# Nanobody design against a Rid family detoxifying hydrolase

Target, a Rid family detoxifying hydrolase: MKEIMHSTYAHTPVGPYSLAVKAGSLIFMSGQIAPAATGANLYEAQTRAILNTIQSILHSWQLTMDNILKATIFLTDMNQFSVVNDVYASFFPTTPPARSCVEVSSLPKDSKVEIEVIVTAE

Starting nanobody (numbered sequentially, not by an antibody scheme): QVQLQESGGGLVQAGGSLRLSCAVSGITASYVNMYWYRQAPGKQRELVAIIFGDGYLYYADSAKGRFTISRDNTKNTVYLQMDNLKPEDTAVYYCNAGLGIDEYWGQGTQVTVSS

Here is the predicted structure of the unmutated complex.
């Protein structure tokens, strides 16, 4: 059965989507963005903010980053991949999830990075 | 209800120090990214410093070497230690918390640096 997941550490959905959906032991989280994150490099700052948000959402469900099975990274400039990857690696020091990284023309709210994850509740 | 309350502003002589505080309620400050901004009269609000949820720190060029952002998780409070203050640091300082696309702002605290 489909279960809708909620967290105080995520914005309330503003459209026809859920923060995350659980089916059996699998949780499918909507792509996370952080368009207000700023710093010397927007790709670095948004990647860090997104991963901190994902971690906080998982902690609110009594889960950790180690429960992530698959991460998909969307970015608007593949030349920034090494910057994004360095931040990403710092959140997965031992057992990284399966991963895809793709370049896209644009992301919501003029974001530079979006990350979605599939998580195991076990 | 998420609330941010800044304090610690005031008048200080150039070369002096101030410590700003941002008391956070309604969320855990170590679970979000926390920002200090400032806005001088007639200027756009500018970023000063960030403490990310994982503890990573960022400083704007104007703050490097002089300002230190930190967090006390037992008090759920974020600090901005400002040393060697200059007249150009005069501004209202704002605390901000980011949750994805949502932002929460404090009311601001005035810092005035006299020459």
């Amino acid at each position: 059965m489909k279960e809708i997941m909620h967290s105080t550490y995520a914005h309330t959905p503003v459209g026809p989507y859920s923060l995350a959906v659980k089916a059996g032991s699998l949780i499918f989280m909507s792509g996370q963005i952080a368009p207000a994150a700023t710093g010397a490099n927007l790709y670095e700052a948004q990647t860090r903010a997104i991963l901190n948000t994902i971690q906080s959402i998982l902690h609110s469900w009594q889960l950790t980053m180690d429960n992530i099975l698959k991460a998909t990274i969307f970015l608007t400039d593949m030349n920034q991949f090494s910057v994004v990857n360095d931040v990403y690696a710092s959140f997965f020091p031992t057992t990284p999830p399966a991963r895809s990284c793709v370049e896209v023309s644009s992301l919501p709210k003029d974001s530079k990075v979006e990350i979605e994850v599939i998580v195991t509740a076990e | 209800q998420v609330q941010l309350q800044e304090s610690g502003g005031g008048l200080v002589q150039a070369g002096g120090s101030l410590r700003l505080s941002c008391a956070v309620s309604g969320i855990t400050a170590s679970y979000v990214n926390m920002y200090w901004y400032r806005q001088a009269p007639g200027k756009q609000r500018e970023l000063v410093a960030i403490i990310f949820g994982d503890g990573y720190l960022y400083y704007a060029d104007s703050a490097k070497g002089r300002f230190t952002i930190s967090r006390d998780n037992t008090k759920n409070t974020v600090y901005l230690q400002m040393d060697n203050l200059k007249p150009e640091d005069t501004a209202v300082y704002y605390c901000n918390a980011g949750l994805g696309i949502d932002e929460y702002w404090g009311q601001g605290t005035q810092v005035t640096v006299s020459s």

All structures and effects on binding described here are computed estimates, and none has been tested by experiment.

Trial 1. The swap is asparagine in place of Phe52, a CDR2 residue whose ring rests against Ala45 and Arg48 on a target helix. Carrying it, the binder is predicted to bind far worse than the starting design, which remains the incumbent. The variant cannot be placed reliably on the target. A small polar amide is probably a poor substitute for a broad ring that covers an alanine and the hydrocarbon stem of an arginine.

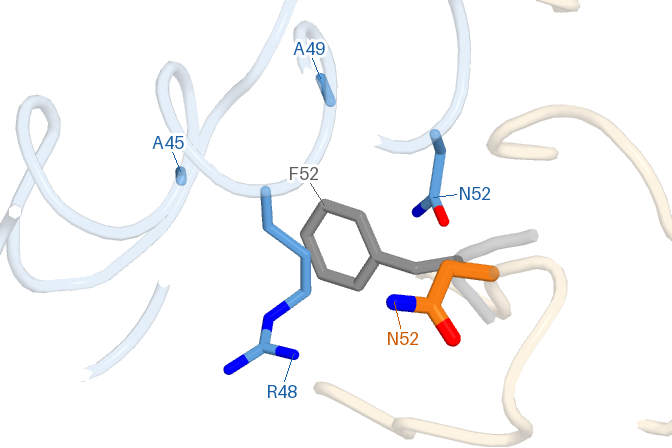
Asparagine (orange) in place of the binder's Phe52 (gray), with target residues Ala45, Arg48, Ala49 and Asn52 in blue. Each close-up shows one of several predicted models, with close polar atoms joined by dashes; the text counts only contacts that most of the models share.

Trial 2. Tyrosine in place of Phe52 comes with glutamate in place of Asp102, a CDR3 residue touching the target's His11. Given both swaps, the variant is expected to fall short of the incumbent in binding, and it is dropped. Its position on the target is uncertain. The added hydroxyl may fit badly where Phe52 meets the helix, or the longer acid may sit badly beside the histidine, but the trial cannot separate these effects.

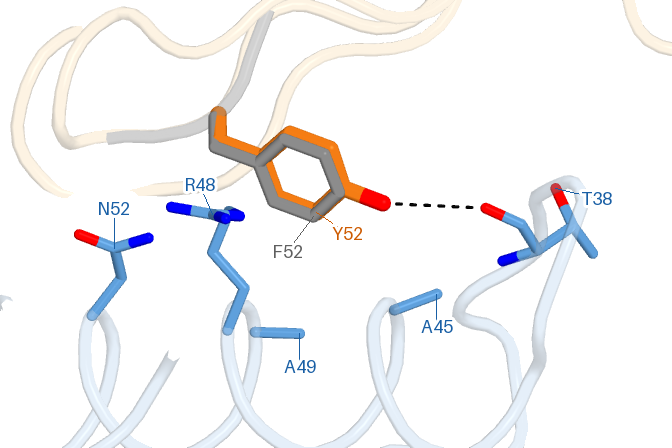
Tyrosine in place of Phe52, with the target's Thr38, Ala45, Arg48, Ala49 and Asn52.

Trial 3. The binder takes isoleucine in place of Thr28 in CDR1 and asparagine in place of Leu99 in CDR3. Both old residues meet the target's Tyr9, the threonine through hydrogen bonds and the leucine through packing. With these swaps, the binder is predicted to match the incumbent, which stays. Ile28 only grazes Tyr9, Asn99 lies against the target's His11 and Thr53, and the binder's Glu103 loses contact with target Ala36. The new contacts may roughly offset those lost.

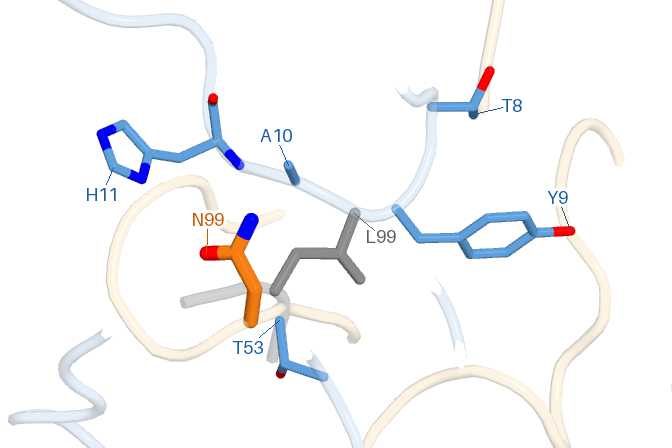
Asparagine in place of Leu99, with the target's Tyr9, Ala10, His11 and Thr53.

Trial 4. Leucine in place of Phe52 is paired with glutamate in place of Asp102, again changing the residues that meet the target's Ala45, Arg48 and His11. Per the model, the pair probably impairs recognition severely, and neither swap is kept. No dependable binding arrangement emerges. Trial 2 has the same glutamate and loses less, which suggests that binder position 52 is better served by a flat aromatic ring than by a branched aliphatic group.

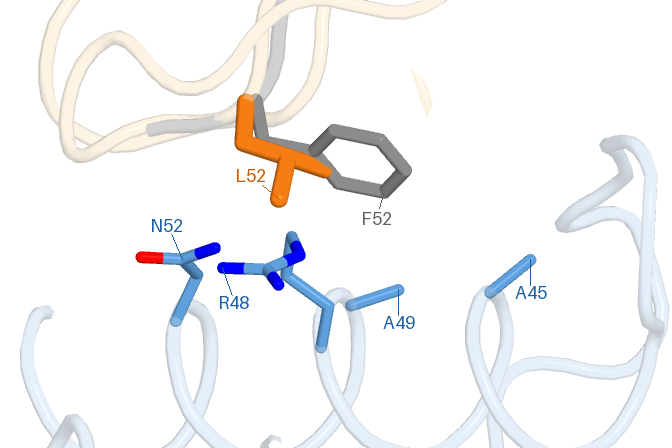
Leucine in place of Phe52, overlaid on the earlier design's pose beside the target's Ala45, Arg48, Ala49 and Asn52.

Trial 5. The swap is phenylalanine in place of Gly53, a CDR2 residue in light contact with the target's Asn52. Checked in silico, it looks like a major downgrade and is discarded. The model finds no convincing placement. Glycine probably lets this turn approach the target helix closely, leaving little room for a ring, and it may also permit a backbone shape that other residues resist.

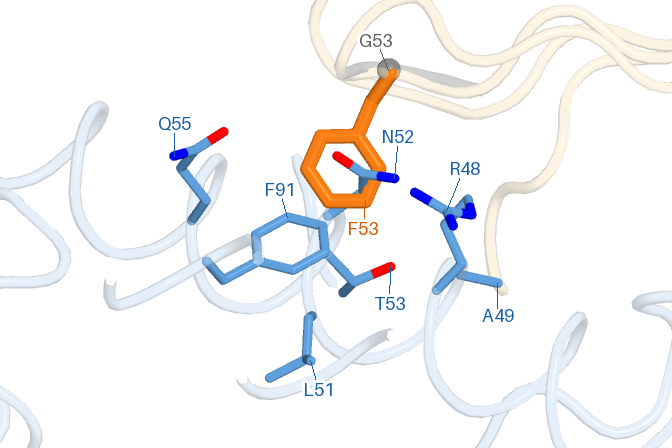
Phenylalanine in place of Gly53, overlaid on the earlier design's pose near the target's Arg48, Ala49, Asn52, Thr53 and Phe91.

Trial 6. This trial combines asparagine in place of Tyr31 in CDR1 with methionine in place of Ile101 in CDR3. Tyr31 lies against the target's Tyr9 and Ser56, with a backbone hydrogen bond to the serine, while Ile101 nestles among the target's His11, Ile33, Pro35 and Lys109. The computed call on binding is unfavorable, so the incumbent stands. The new contacts are uncertain. Losing the aromatic surface could be responsible, as could trading a compact branched side chain for a flexible one.

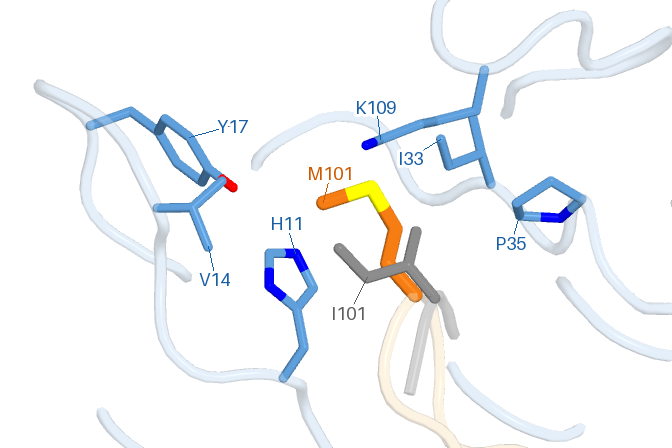
Methionine in place of Ile101, with the target's His11, Val14, Ile33, Pro35 and Lys109.

Trial 7. Aspartate in place of Glu103 shortens a CDR3 side chain that touches the target's Ala36. Carrying this swap, the binder is predicted to bind like the incumbent, and the swap is not adopted. Asp103 makes no consistent contact with the target, and the binder's Leu99 comes away from target Tyr9. Neither lost contact appears to contribute much in this design.

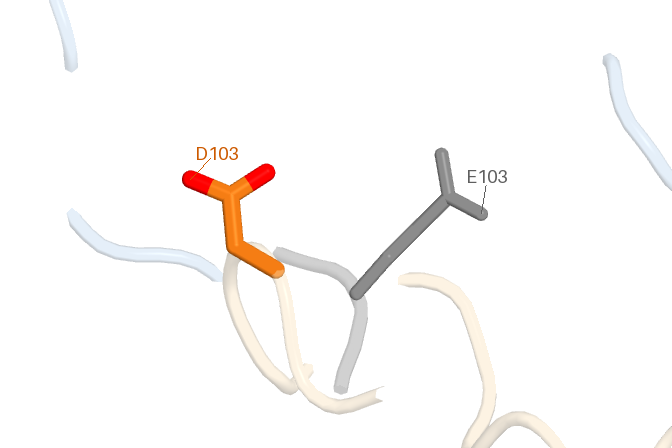
Aspartate in place of Glu103, with the old binder overlaid on the new pose and no target residue near enough to draw.

Trial 8. Isoleucine in place of Leu99 moves the branch point of a CDR3 side chain that leans on the target's Tyr9. Given this swap, the variant is expected to surpass the incumbent in binding, and it becomes the new incumbent. Ile99 keeps the contact with Tyr9 and also reaches the target's Ala10. Branching nearer the backbone may fit the same hydrophobic volume more snugly against this target loop.

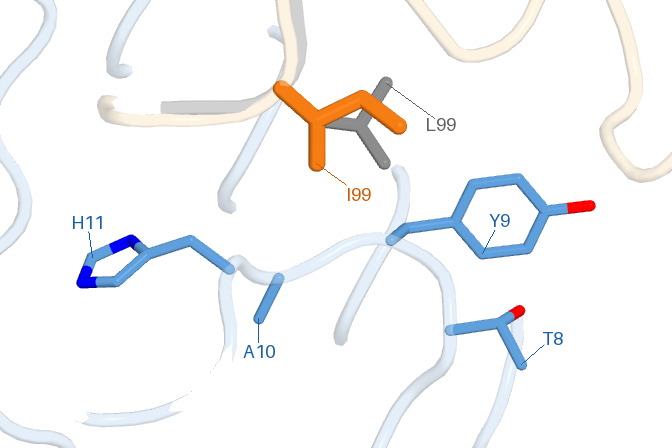
Isoleucine in place of Leu99, with the target's Thr8, Tyr9, Ala10 and His11.

Trial 9. The swap is valine in place of Gly100, where CDR3 brushes the target's His11, Ile33, Ala34, Pro35 and Thr53. With valine there, the binder is predicted to underperform the incumbent by a wide margin, so glycine stays. The variant has no well-defined position on the target. Surrounded so closely, this site probably has no space for a branched side chain, and valine would also restrict how the loop can bend.

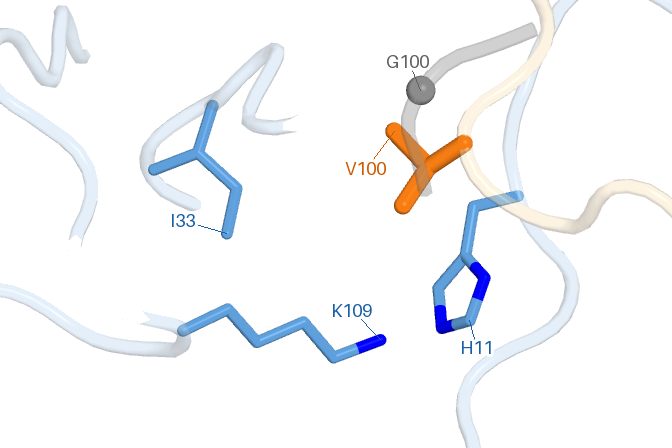
Valine in place of Gly100, with the target's His11, Ile33 and Lys109.

Trial 10. Glutamate in place of Asn33 changes a CDR1 residue that sits against Ala49 on the target helix. Per the model, this probably impairs recognition, and the swap is rejected. No trustworthy complex is available to explain it. One possibility is that the longer, charged side chain must shed water against the helix without finding a positive partner in return.

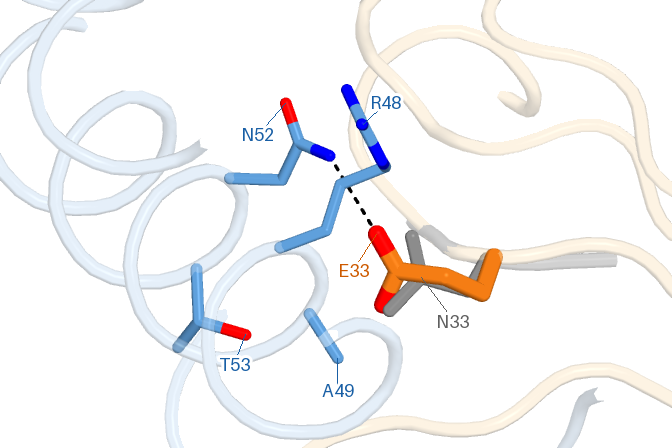
Glutamate in place of the binder's Asn33, with the target's Arg48, Ala49, Asn52 and Thr53.

Trial 11. CDR3 receives asparagine in place of Ile101 and aspartate in place of Glu103. In the incumbent, Ile101 contacts the target's His11, Val14, Ile33, Pro35 and Lys109, and Glu103 touches target Ala36. In silico, the pair looks like a steep downgrade and is set aside. The binder's placement is unresolved. Because the aspartate alone is neutral in trial 7, though on an earlier incumbent, the likelier cause is putting a polar amide into a largely hydrophobic pocket.

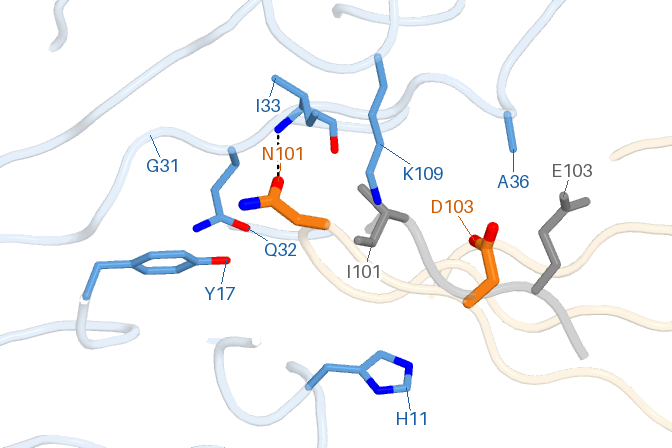
Asparagine in place of Ile101 and aspartate in place of Glu103, with the target's His11, Tyr17, Ile33, Ala36 and Lys109.

Trial 12. The swap is glutamine in place of Tyr56, a CDR2 residue that hydrogen-bonds to the target's Glu44 and lies along its Arg48. Evaluated for its predicted effect on binding, the swap is strongly unfavorable, and tyrosine is retained. The model does not settle on a binding arrangement. Glutamine can donate hydrogen bonds, but it probably lacks both the reach to the glutamate and the flat face that suits the arginine.

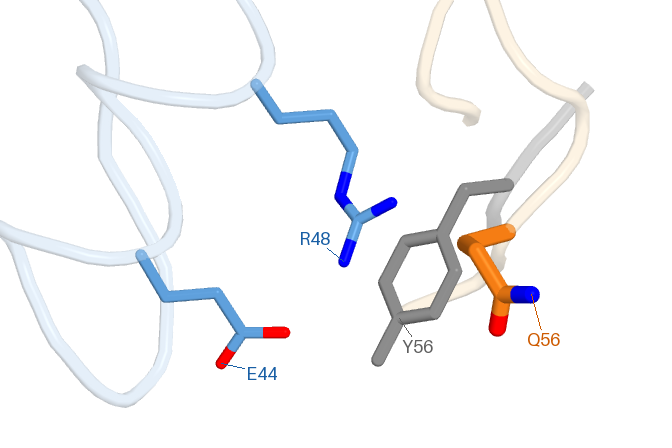
Glutamine in place of Tyr56, with the target's Glu44 and Arg48.

Trial 13. Histidine in place of Tyr56 changes the same partner of the target's Glu44 and Arg48. Carrying it, the binder is predicted to bind worse than the incumbent, which is unchanged. His56 still rests on Arg48 but loses the bond to Glu44, while the binder's Asn33 gains a hydrogen bond to target Asn52. The milder loss than with glutamine suggests that a ring preserves part of tyrosine's contribution, with the far-reaching hydroxyl supplying more.

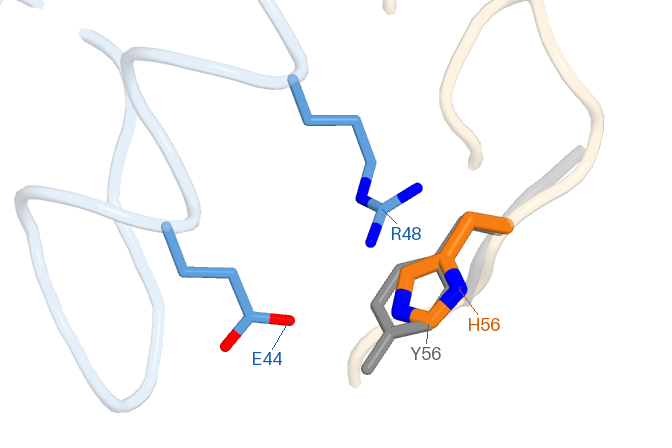
Histidine in place of Tyr56, with the target's Glu44 and Arg48.

Trial 14. Glutamate in place of Asp54 lengthens a CDR2 acid. Asp54 forms a salt bridge with the target's Arg48, hydrogen-bonds to its Asn52 through both backbone and side chain, and touches its Phe91. Given this swap, the variant is expected to fall far short of the incumbent and is not kept. Its contacts cannot be assigned with confidence. Since the charge is unchanged, the likely problem is geometry, with an extra methylene pushing the carboxylate out of a closely fitted polar network.

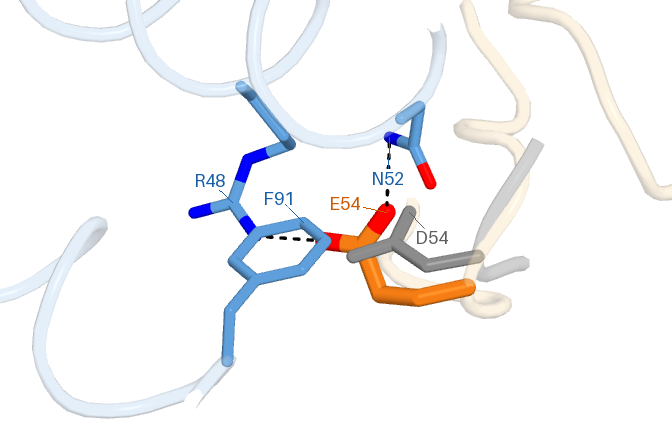
Glutamate in place of Asp54, with the target's Arg48, Asn52 and Phe91.

Trial 15. The swap is proline in place of Asp102, the CDR3 residue lying against the target's His11. With proline there, the modeled binder greatly underperforms the incumbent, so aspartate remains. No reliable complex results. Proline removes both the charge and the backbone amide hydrogen, and its ring may distort the loop that holds the neighboring Ile101 in its pocket.

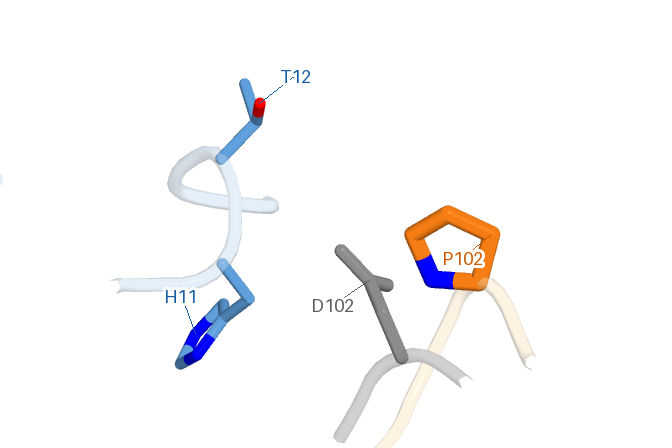
Proline in place of Asp102, overlaid on the earlier design's pose beside the target's His11 and Thr12.

Trial 16. Tryptophan in place of Ile27 enlarges a CDR1 residue that touches the target's Tyr9. Per the model, this probably enhances recognition, and the variant, which also carries Ile99, becomes the incumbent. Trp27 stays against Tyr9 and adds a hydrogen bond to the backbone of target Thr8. The binder's Thr28 also recovers the backbone hydrogen bond to Tyr9 seen in the starting design. The indole likely suits this loop because it offers a broad surface and a hydrogen bond donor together.

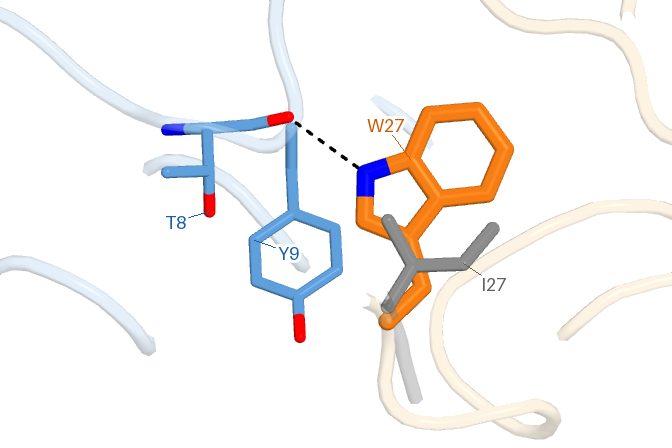
Tryptophan in place of Ile27, with the target's Thr8 and Tyr9.

Trial 17. CDR3 takes alanine in place of Gly98, which has no persistent target contact, and glutamine in place of Glu103, which touches the target's Ala36. The computed call on binding is favorable, and both swaps join the incumbent. Gln103 keeps the Ala36 contact, and Ala98 just reaches the same residue. Elsewhere, the binder's Asn33 gains a hydrogen bond to the backbone of target Ala49, and its Ile101 regains contact with target Lys109. Alanine may steady the loop, or a neutral amide may suit the nonpolar neighbor, but neither swap can be credited alone.

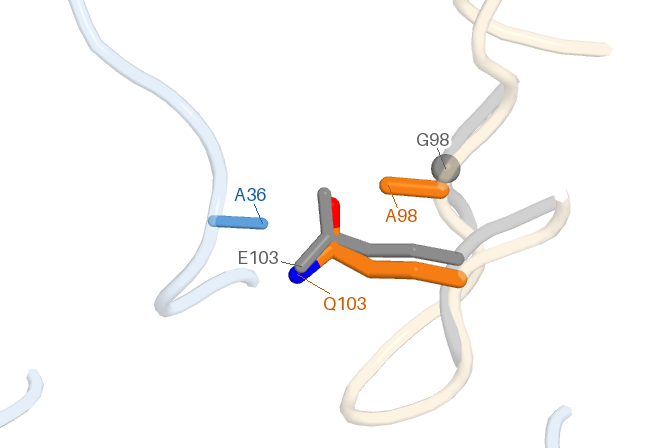
Glutamine in place of Glu103 and alanine in place of Gly98, with the target's Ala36.

Trial 18. CDR2 takes isoleucine in place of Phe52 and asparagine in place of Tyr56. Phe52 now covers the target's Ala45, Arg48 and Ala49, while Tyr56 bonds to target Glu44 and flanks Arg48. Checked in silico, the pair looks like a large downgrade, and the incumbent holds. The model gives no credible placement. Removing both rings around the arginine plausibly explains the loss, in line with earlier swaps at these positions, though the share due to each is unknown.

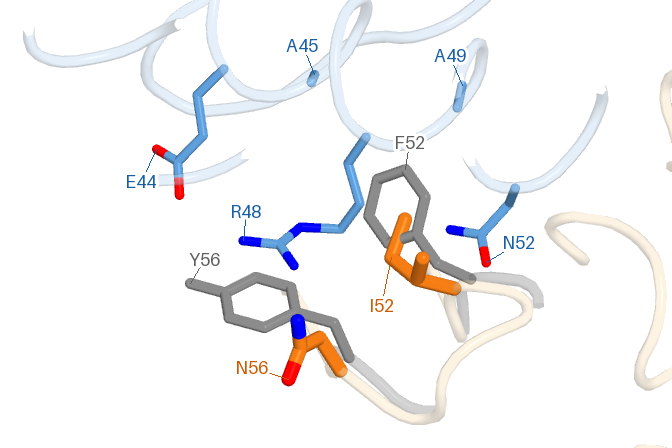
Isoleucine in place of Phe52 and asparagine in place of Tyr56, overlaid on the earlier design's pose with the target's Glu44, Ala45, Arg48 and Ala49.

Trial 19. Leucine in place of Ile99 restores the starting residue where isoleucine now contacts the target's Tyr9, Ala10 and His11. Carrying leucine, the binder is predicted to bind like the incumbent, so Ile99 stays. Leu99 touches only Tyr9, and the binder's Asp102 loses a hydrogen bond to the backbone of target Thr12. These losses do not explain the even result. The advantage of isoleucine in trial 8 may matter less alongside the swaps adopted since.

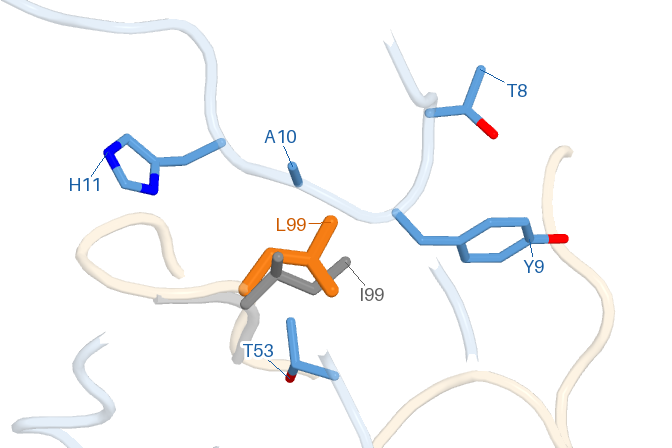
Leucine in place of Ile99, with the target's Tyr9, Ala10, His11 and Thr53.

The best design overall comes from trial 17. It carries tryptophan in place of Ile27, alanine in place of Gly98, isoleucine in place of Leu99 and glutamine in place of Glu103. It is predicted to bind far better than the starting nanobody, and its interface is modeled with confidence.

Final sequence: QVQLQESGGGLVQAGGSLRLSCAVSGWTASYVNMYWYRQAPGKQRELVAIIFGDGYLYYADSAKGRFTISRDNTKNTVYLQMDNLKPEDTAVYYCNAAIGIDQYWGQGTQVTVSS

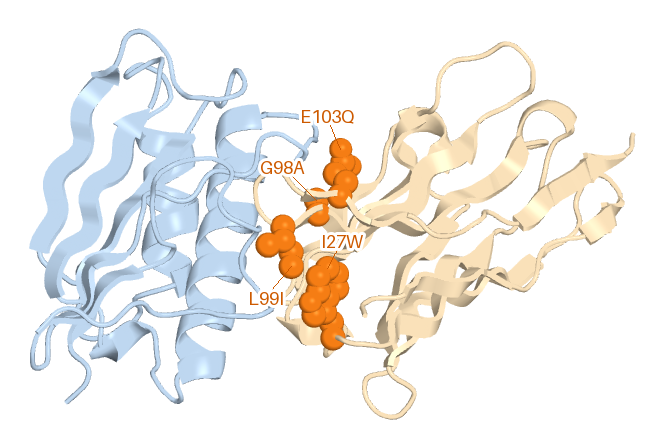
The whole final complex, with the target in pale blue, the binder in pale orange and the side chains that differ from the start as orange spheres.

Against the target helix bearing Glu44, Arg48 and Asn52, the predictions favor the binder's original CDR2: phenylalanine at 52, glycine at 53, the short acid aspartate at 54, and tyrosine, with both ring and hydroxyl, at 56. At nearby binder position 33, neutral asparagine is preferred to glutamate. The binder's Leu47, Ile50 and Tyr58 meet the target loop from Thr38 to Ala40, but their preferences are untested.

Around the target's Tyr9, the predictions favor a large aromatic hydrogen bond donor, tryptophan, at binder position 27, with Thr28, Tyr31 and Ile99 alongside. Position 99 is fairly tolerant, and isoleucine's edge depends on the rest of the design. Further along CDR3, they favor glycine at 100, a branched hydrophobe at 101 for the pocket around the target's Val14, Ile33 and Pro35, and aspartate at 102. The binder's Ala98 and Gln103 are favored as a pair beside target Ala36.

The changes to avoid, by these predictions, are bulk at binder glycines 53 and 100, loss of the rings at 52 and 56, a longer acid at 54, proline at 102 and, probably, a polar side chain at 101.